# Substitutions in a nanobody directed at archaeal ribonuclease P protein component 1

The target was ribonuclease P protein component 1 from Archaea.

Target sequence: MEFNKKRLAISELIGLDVKIIESENRLNMGIKGKIIDETKNMFIIKTKETRKKIIKDQCVFEFKFNGKNIQINGKSLSVRPEERIKQR

Starting nanobody (VHH), numbered sequentially along the chain: QLQLQESGPGLVKPSETLSLTCTVSGGSVSSAGYSWGWIRQPPGKGLEWIGHIFRTGYTSYNPSLENRVTISVDTSKNQFSLKLSSVTAADTAVYYCARIELLFLGRYRIDVRGQGTLVTVSS

Structure prediction before any mutation:
């Protein structure tokens, strides 16, 4: 049985608030900020202090979207933004 | 093969705390890419999501229950647990523990579920 939260829009993730709630690289745990750029395999996240280059496949992310917190496995986001729109 | 088994008292008095444990065998609560959750089904009603916990201890709860719910993970015992405080008759339900797979774009799937345990709230 699927328990569904609201689906993210099939659009760019740039501008969304994000928190890393799991990571294979423990130094990335708890990083929070705003996504400022994205490639197939990476997010660039602006924190208070700096910009972090984050490998999507290594992380579970929490996004704030439409007033709700949504947890997403980064492996499912390891496509380019334009390809994500085509996949819907 | 991964198996989940609920355990705990089947009878809880009103105003007390419902406490359940899920024992995981054939796998690990520390497995990446999963969360560990609790759902319930009151008699004659649909399933209600309670919440889930990640291997890091991060939790996310159903807003309607969040003031009364605590979910914990004990990696040394390969278990996770539910505490629901201040129970009433409305909390009588079959309670299930589950491994949750995080699907594409914020969808969740119950990957493996326990058999369920009835908890009755009664004097």
């Amino acid at each position: 049985m699927e328990f569904n939260k609201k689906r993210l829009a099939i659009s760019e993730l740039i501008g969304l608030d994000v928190k890393i709630i799991e990571s294979e690289n423990r130094l990335n745990m708890g990083i929070k900020g705003k996504i400022i750029d994205e490639t197939k395999n990476m997010f660039i996240i602006k924190t208070k202090e700096t910009r972090k280059k984050i490998i999507k496949d290594q992380c579970v992310f929490e996004f704030k979207f439409n007033g709700k917190n949504i947890q997403i496995n980064g492996k499912s986001l390891s496509v380019r933004p334009e390809e994500r729109i085509k996949q819907r | 093969q991964l198996q989940l088994q609920e355990s705990g008292p089947g009878l809880v008095k009103p105003s007390e705390t419902l406490s359940l444990t899920c024992t995981v065998s054939g796998g690990s609560v520390s497995s990446a890419g999963y969360s560990w959750g609790w759902i319930r089904q009151p008699p004659g009603k649909g399933l209600e999501w309670i919440g889930h916990i990640f291997r890091t201890g991060y939790t996310s709860y159903n807003p309607s229950l969040e003031n009364r719910v605590t979910i914990s993970v004990d990696t040394s015992k390969n278990q996770f647990s539910l505490k629901l405080s201040s129970v009433t008759a409305a909390d009588t339900a079959v309670y299930y523990c589950a491994r949750i797979e995080l699907l594409f774009l914020g969808r969740y799937r119950i990957d493996v579920r326990g058999q369920g345990t009835l908890v009755t709230v009664s004097s």

All complexes were modelled, and the binding outcomes drawn from them were predictions rather than measurements.

## The CDR3 loop and CDR2

The first design combined Leu103Asn, Leu105Trp and Arg109Tyr in the binder's CDR3, and its predicted hold on the target was looser than that of the starting nanobody, which remained the reference. Neither molecule could be placed reliably on the target, so no contacts explained the difference.

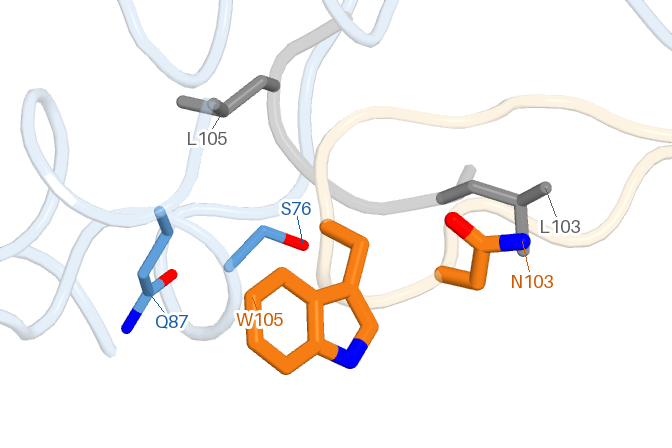
Leu105Trp and Leu103Asn near target Ser76 and Gln87, with the old binder laid onto the new pose, old side chains in gray, new ones in orange and target residues in blue. Each close-up shows one of several predicted models, with close polar atoms joined by dashes; the text follows the consensus of the predictions, so the two can differ.

In a word, the prediction for Leu102His alone was worse. The binding mode was uncertain with either residue at this CDR3 position, leaving the decline without a structural explanation.

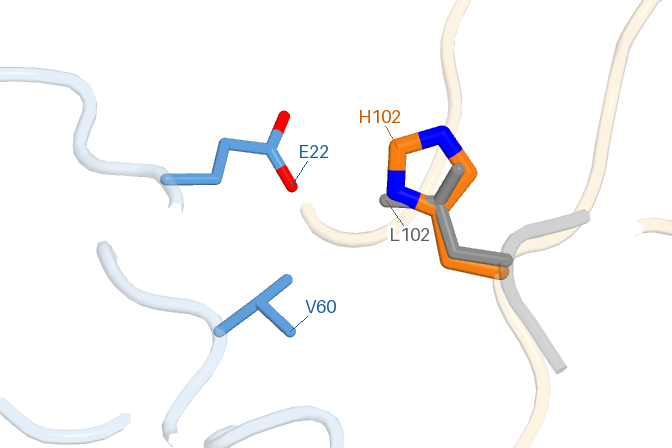
Leu102His near target Glu22 and Val60, with the old binder laid onto the new pose.

Following Arg55Gly in CDR2 together with Leu102His and Tyr108Leu in CDR3, the target was predicted to be bound better than by the reference. A well-defined pose now emerged. Binder His102 lay against target Gln71 and Ile72, hydrogen-bonded to the backbone of Gln71, and paired its own backbone with that of target Asn73. Binder Gly55 only grazed target Glu22, as binder Leu108 did target Phe3. Since the histidine had been unfavorable alone, its value probably depended on the removal of one or both bulky side chains, although no single substitution could be credited. All three were carried forward in the new reference.

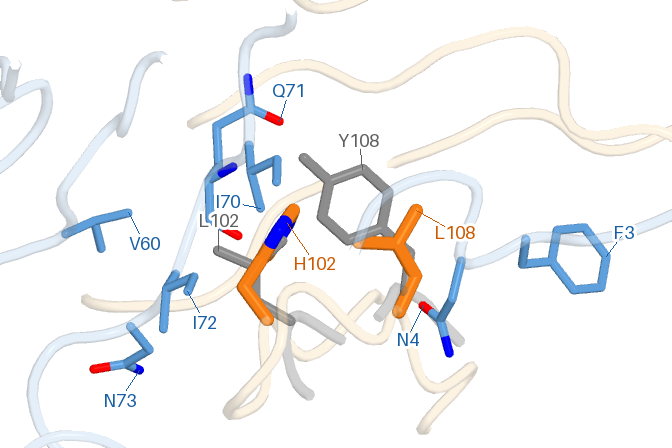
Tyr108Leu and Leu102His with target Phe3, Gln71, Ile72 and Asn73.

Introducing Leu105Pro in CDR3 gave a large improvement in predicted binding. The leucine had only brushed target Lys6, Arg7, Leu8 and Ile72, whereas the proline rested on Arg7 and formed a main-chain hydrogen bond with Leu8. The adjacent binder Phe104 also gained packing against target Ile72. Proline restricts backbone rotation, and it may have held the loop in a shape suited to this surface. This design became the reference.

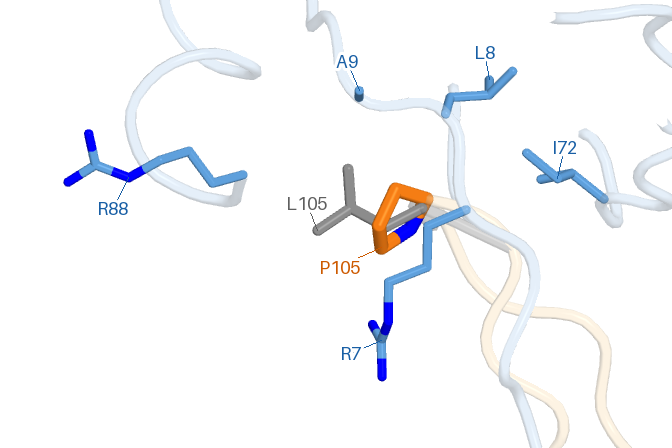
Leu105Pro beside target Arg7, Leu8 and Ile72.

## The surface around target Gln71 and Ile72

Carrying Ser60Gly in CDR2, the modelled complex appeared more stable than the reference. Serine and glycine both made only marginal contact with target Gln71, and the differences lay elsewhere. Binder Thr56 gained a hydrogen bond to the backbone of target Ile21, and the backbone of binder Thr59 gained one to target Gln71. Binder Tyr58 lost its hydrogen bond and packing with target Glu62, while binder Arg107 no longer sat near the like charge of target Arg7. A smaller, more flexible residue may have let CDR2 settle differently against the target's strands. The substitution was retained in the reference.

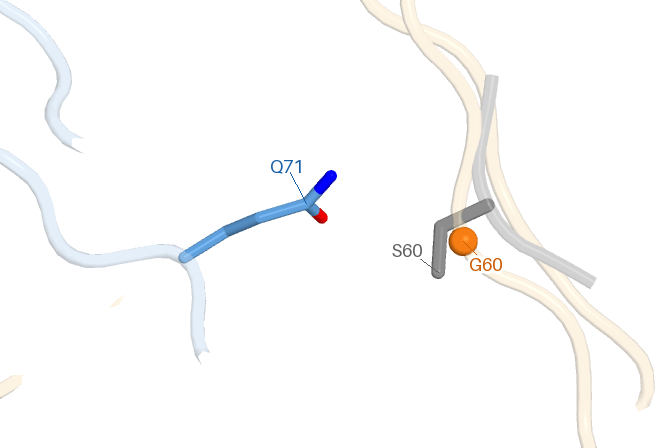
Ser60Gly beside target Gln71.

With Phe104Tyr in CDR3, the binder's computed hold was neither appreciably tighter nor looser. Both rings packed against target Ile72, Ser76, Leu77 and Arg84, and both residues hydrogen-bonded to Ser76 through their backbone. Tyrosine added a hydrogen bond to the backbone of target Ile10, whose benefit was perhaps offset by the cost of stripping water from the hydroxyl. The reference kept phenylalanine.

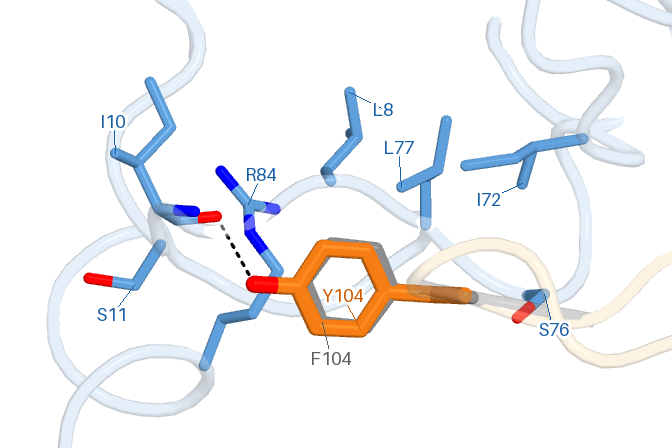
Phe104Tyr among target Ile10, Ile72, Ser76, Leu77 and Arg84.

The predicted effect of Gly60Leu in CDR2 was best summed up as far worse. Glycine had lightly touched target Gln71, but with leucine no dependable pose was obtained. Taken with the advantage of glycine over serine, this suggested that the position had little tolerance for a side chain.

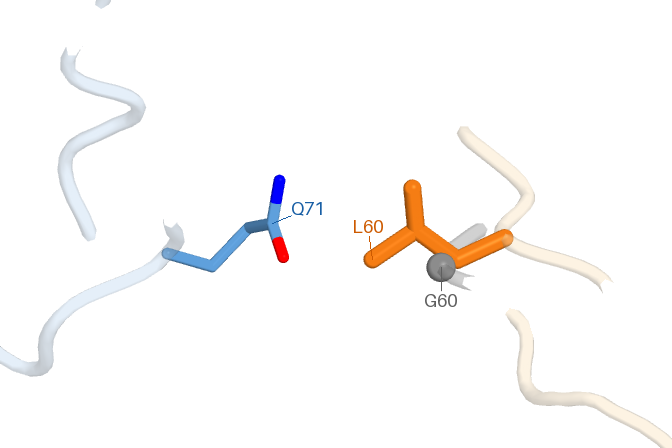
Gly60Leu near target Gln71.

## CDR1 and the central CDR3 contacts

After Gly33Leu in CDR1, Thr56Ser in CDR2 and His102Ser in CDR3, the target was expected to be bound far less well than by the reference. The pose shifted. The backbone of binder Gly33 had hydrogen-bonded to target Glu22 and Asn73, whereas leucine leaned on target Glu24, Gln58 and Cys59. Binder Ser56 kept the bond to target Ile21 but exchanged packing on target Glu22 and Met29 for hydrogen bonds to Glu22. Binder Ser102 lost the histidine's contacts and merely skimmed target Val60 and Asn73.

Elsewhere, binder Phe54 moved from target Gln71 to Glu22, and binder Phe104 lost its packing on target Ile72 and its bond to target Ser76. New packing of binder Ala32 on target Glu24 and binder Leu103 on target Gln71 evidently did not compensate. The contributions of the three substitutions could not be separated.

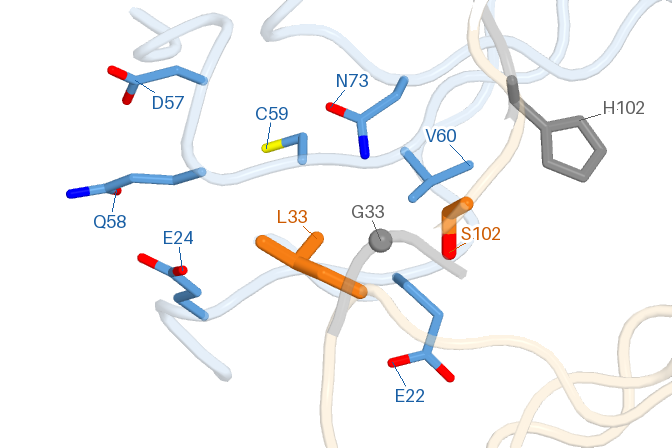
Gly33Leu and His102Ser with target Glu22, Glu24, Gln58, Cys59, Val60 and Asn73.

Introducing Phe104Val in CDR3 produced a steep decline in predicted binding. The phenylalanine had spanned target Ile72, Ser76, Leu77 and Arg84, while the valine design could not be positioned with confidence. Because tyrosine had been tolerated, the likely requirement was a large aromatic ring, whose reach a short, branched side chain could not match.

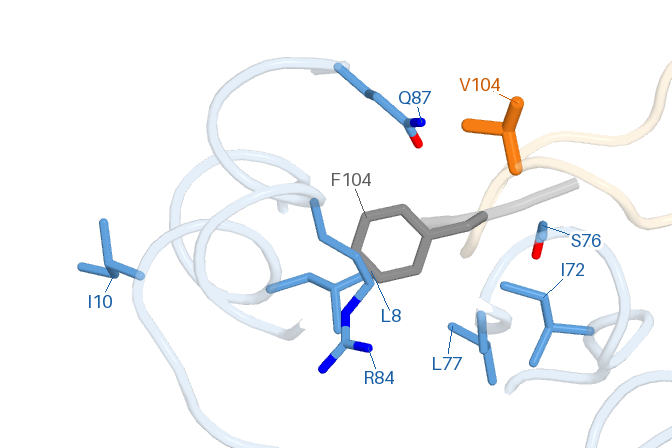
Phe104Val with target Ile72, Ser76, Leu77 and Arg84.

With Ala32Ser in CDR1, the modelled complex appeared about as stable as the reference. Alanine had made glancing contact with target Glu22, and serine did so with both Glu22 and Glu24. The added hydroxyl formed no hydrogen bond to the target, consistent with a peripheral position, and the substitution was not kept.

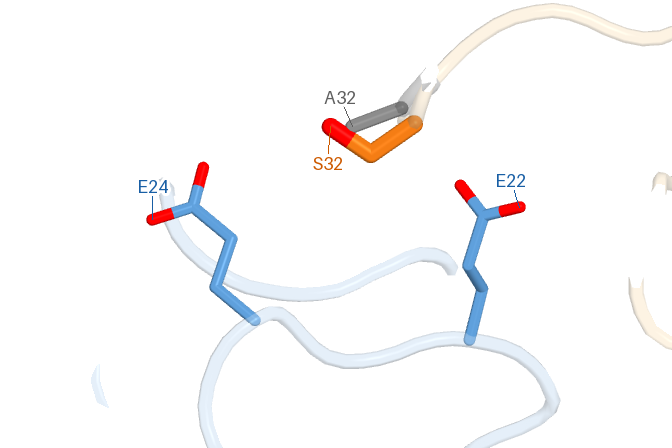
Ala32Ser near target Glu22 and Glu24.

Thr59Val in CDR2 was combined with Phe104Ile and Arg107His in CDR3, and the predicted hold on the target was much looser. Binder Val59 preserved the backbone hydrogen bond to target Gln71. Binder Ile104, however, scarcely reached target Ile72, and binder His107 traded the arginine's salt bridge with target Glu2 for a faint contact with target Asn4. Binder His102 also lost its bond to the backbone of target Gln71. In return, binder Leu103 gained packing on target Asn73 and a backbone bond to target Ser76, and binder Pro105 packed on target Ile72. Loss of the ring and the charge pair plausibly outweighed these gains, though this design isolated neither.

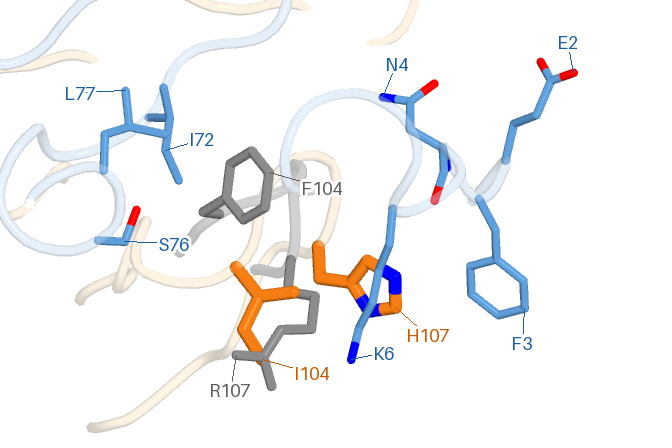
Phe104Ile and Arg107His with target Glu2, Asn4, Ile72, Ser76 and Leu77.

Put briefly, Gly33Lys in CDR1 was predicted to be far worse. Glycine had brought its backbone within hydrogen-bonding distance of target Glu22 and Asn73, whereas the lysine design had no reliable placement. Although lysine can pair with glutamate, so close an approach probably left no room for it, a reading that also fitted the earlier design with leucine here.

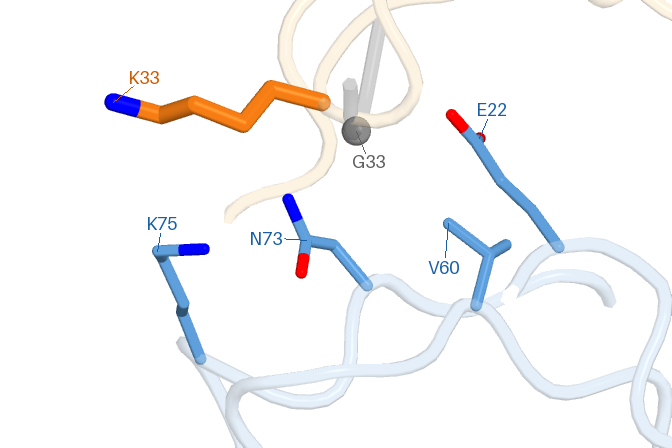
Gly33Lys near target Glu22, Val60, Asn73 and Lys75, with the variant laid onto the earlier design's pose.

## The target's N-terminus and the surrounding loop contacts

Following Ile110Trp in CDR3, the target was predicted to be bound much more weakly than by the reference. Isoleucine had packed against target Met1 and Phe3 and shared a main-chain hydrogen bond with Met1. Tryptophan kept no persistent contact with the target. Its indole was presumably too large for this hydrophobic site, costing the backbone pairing as well as the packing.

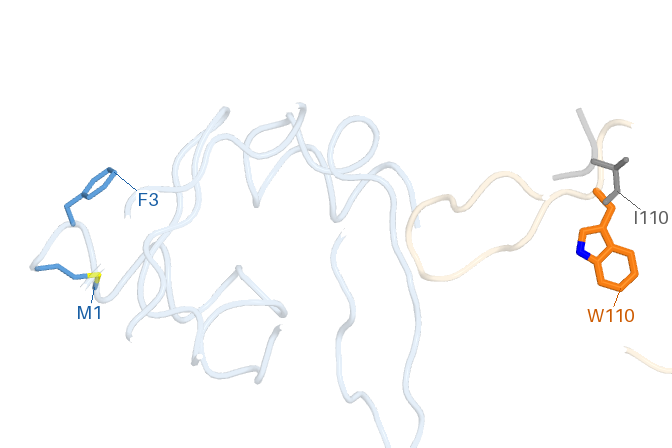
Ile110Trp beside target Met1 and Phe3.

Introducing Thr56Glu and Gly60Asn in CDR2 with Arg109Lys in CDR3 brought a large fall in computed binding. In the reference, binder Thr56 had bonded to the backbone of target Ile21 and packed on target Glu22 and Met29. Binder Gly60 had only grazed target Gln71, and binder Arg109 target Met1 and Glu2. The new design lacked a trustworthy pose. Repulsion from target Glu22 and the loss of glycine at binder position 60 were both possible causes.

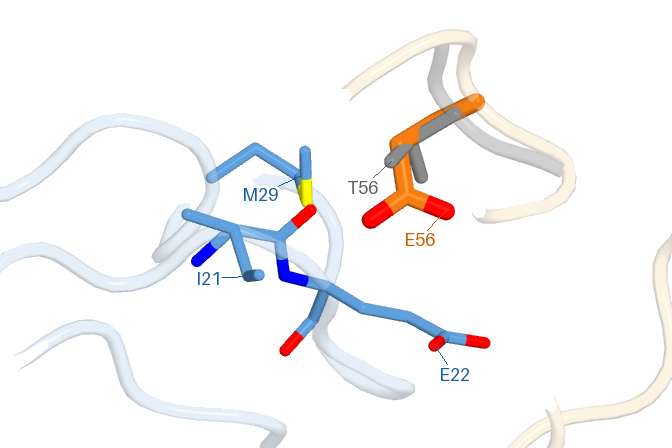
Thr56Glu near target Ile21, Glu22 and Met29, with the variant laid onto the earlier design's pose.

Carrying Ser31Phe in CDR1, the complex was predicted to be roughly as stable as the reference. Serine had just reached target Glu22, and phenylalanine found no lasting partner. The position apparently contributed little to the interface, and serine was kept.

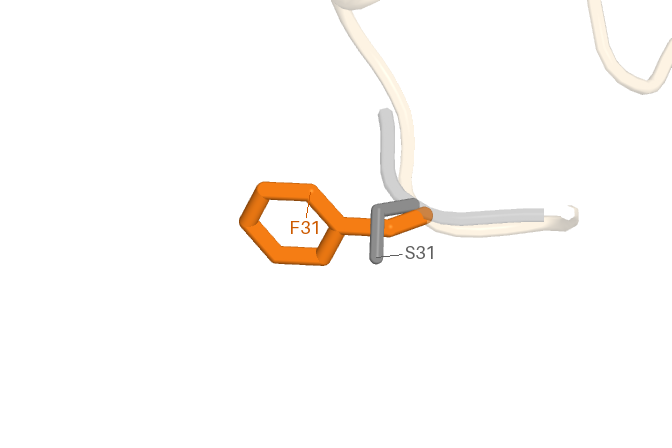
Ser31Phe, with no target residue close enough to be drawn.

Ser30Lys in CDR1, together with Pro105Phe and Arg109Lys in CDR3, left the binder with a looser predicted hold. Binder position 30 made no consistent contact before or after, and binder Lys109 packed on target Glu2, which arginine had only brushed. Binder Phe105 retained the main-chain bond and packing that proline made with target Leu8 in the reference, and added packing on target Arg88. Binder Phe104 nevertheless lost its packing on target Ile72, the contact that had arrived with Leu105Pro. This supported a role for proline in positioning its neighbor, without excluding effects of the other substitutions.

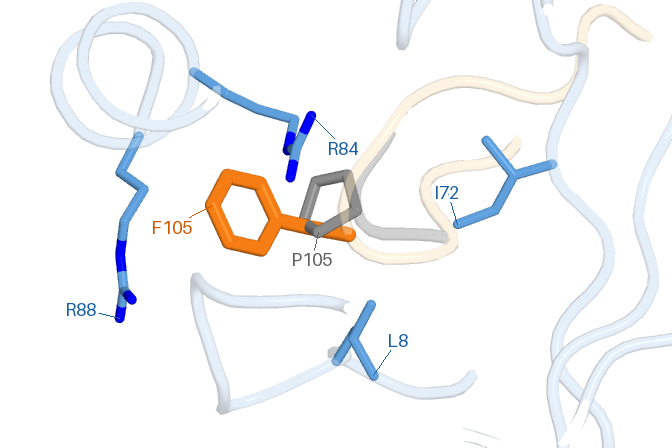
Pro105Phe with target Leu8, Ile72, Arg84 and Arg88.

For Phe54Leu in CDR2 with Leu103Val and Arg109Lys in CDR3, the prediction was, in short, far worse. Binder Phe54 had covered target Ile21, Val60 and Gln71, whereas binder Leu103 had made only slight contact with target Ile72 and Ser76, and binder Arg109 with target Met1 and Glu2. No convincing pose remained. Loss of the aromatic ring was a reasonable explanation, but it was not tested alone.

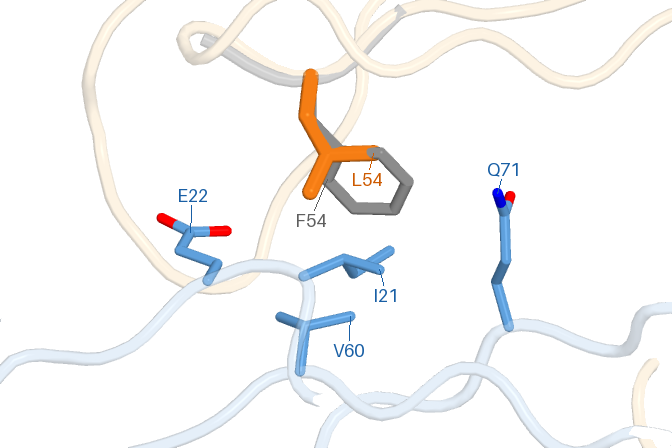
Phe54Leu near target Ile21, Val60 and Gln71, with the variant laid onto the earlier design's pose.

## The interface as a whole

The highest-ranked design carried Arg55Gly, Ser60Gly, Leu102His, Leu105Pro and Tyr108Leu. It had a confidently modelled interface and was predicted to bind far better than the starting nanobody.

Final sequence: QLQLQESGPGLVKPSETLSLTCTVSGGSVSSAGYSWGWIRQPPGKGLEWIGHIFGTGYTGYNPSLENRVTISVDTSKNQFSLKLSSVTAADTAVYYCARIEHLFPGRLRIDVRGQGTLVTVSS

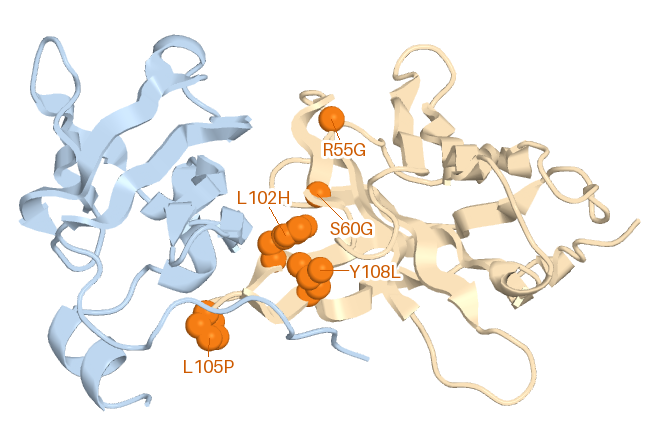
The whole final complex, with the target in pale blue, the binder in pale orange and the side chains that differ from the start as orange spheres.

In CDR3, the predictions favored an aromatic residue at position 104, either phenylalanine or tyrosine, against target Ile72, Ser76, Leu77 and Arg84, with proline beside it at 105. Binder His102, lying along target Gln71 to Asn73, was favored in the company of binder Gly55 and Leu108. At the target's N-terminus, the preferred design paired binder Arg107 with target Glu2 and used the aliphatic binder residues Leu108 and Ile110 for packing and backbone bonds with target Phe3 and Met1. Framework residues Ile39, Leu47 and Trp49 of the binder completed the hydrophobic surroundings of target Phe3.

In CDR1 and CDR2, the predictions favored glycine at positions 33 and 60. The aromatic binder residues Phe54 and Tyr58 covered the surface around target Ile21, while binder His52, Thr56 and the backbone of Thr59 supplied hydrogen bonds to target Gln71 or Ile21. Binder positions 31 and 32 tolerated the substitutions tried without benefit. The predictions argued most directly against large side chains at binder positions 33 and 60, a short aliphatic residue at 104 and tryptophan at 110. They also discouraged replacing binder Phe54, Thr56, His102 or Arg107, although that evidence came only from combined substitutions.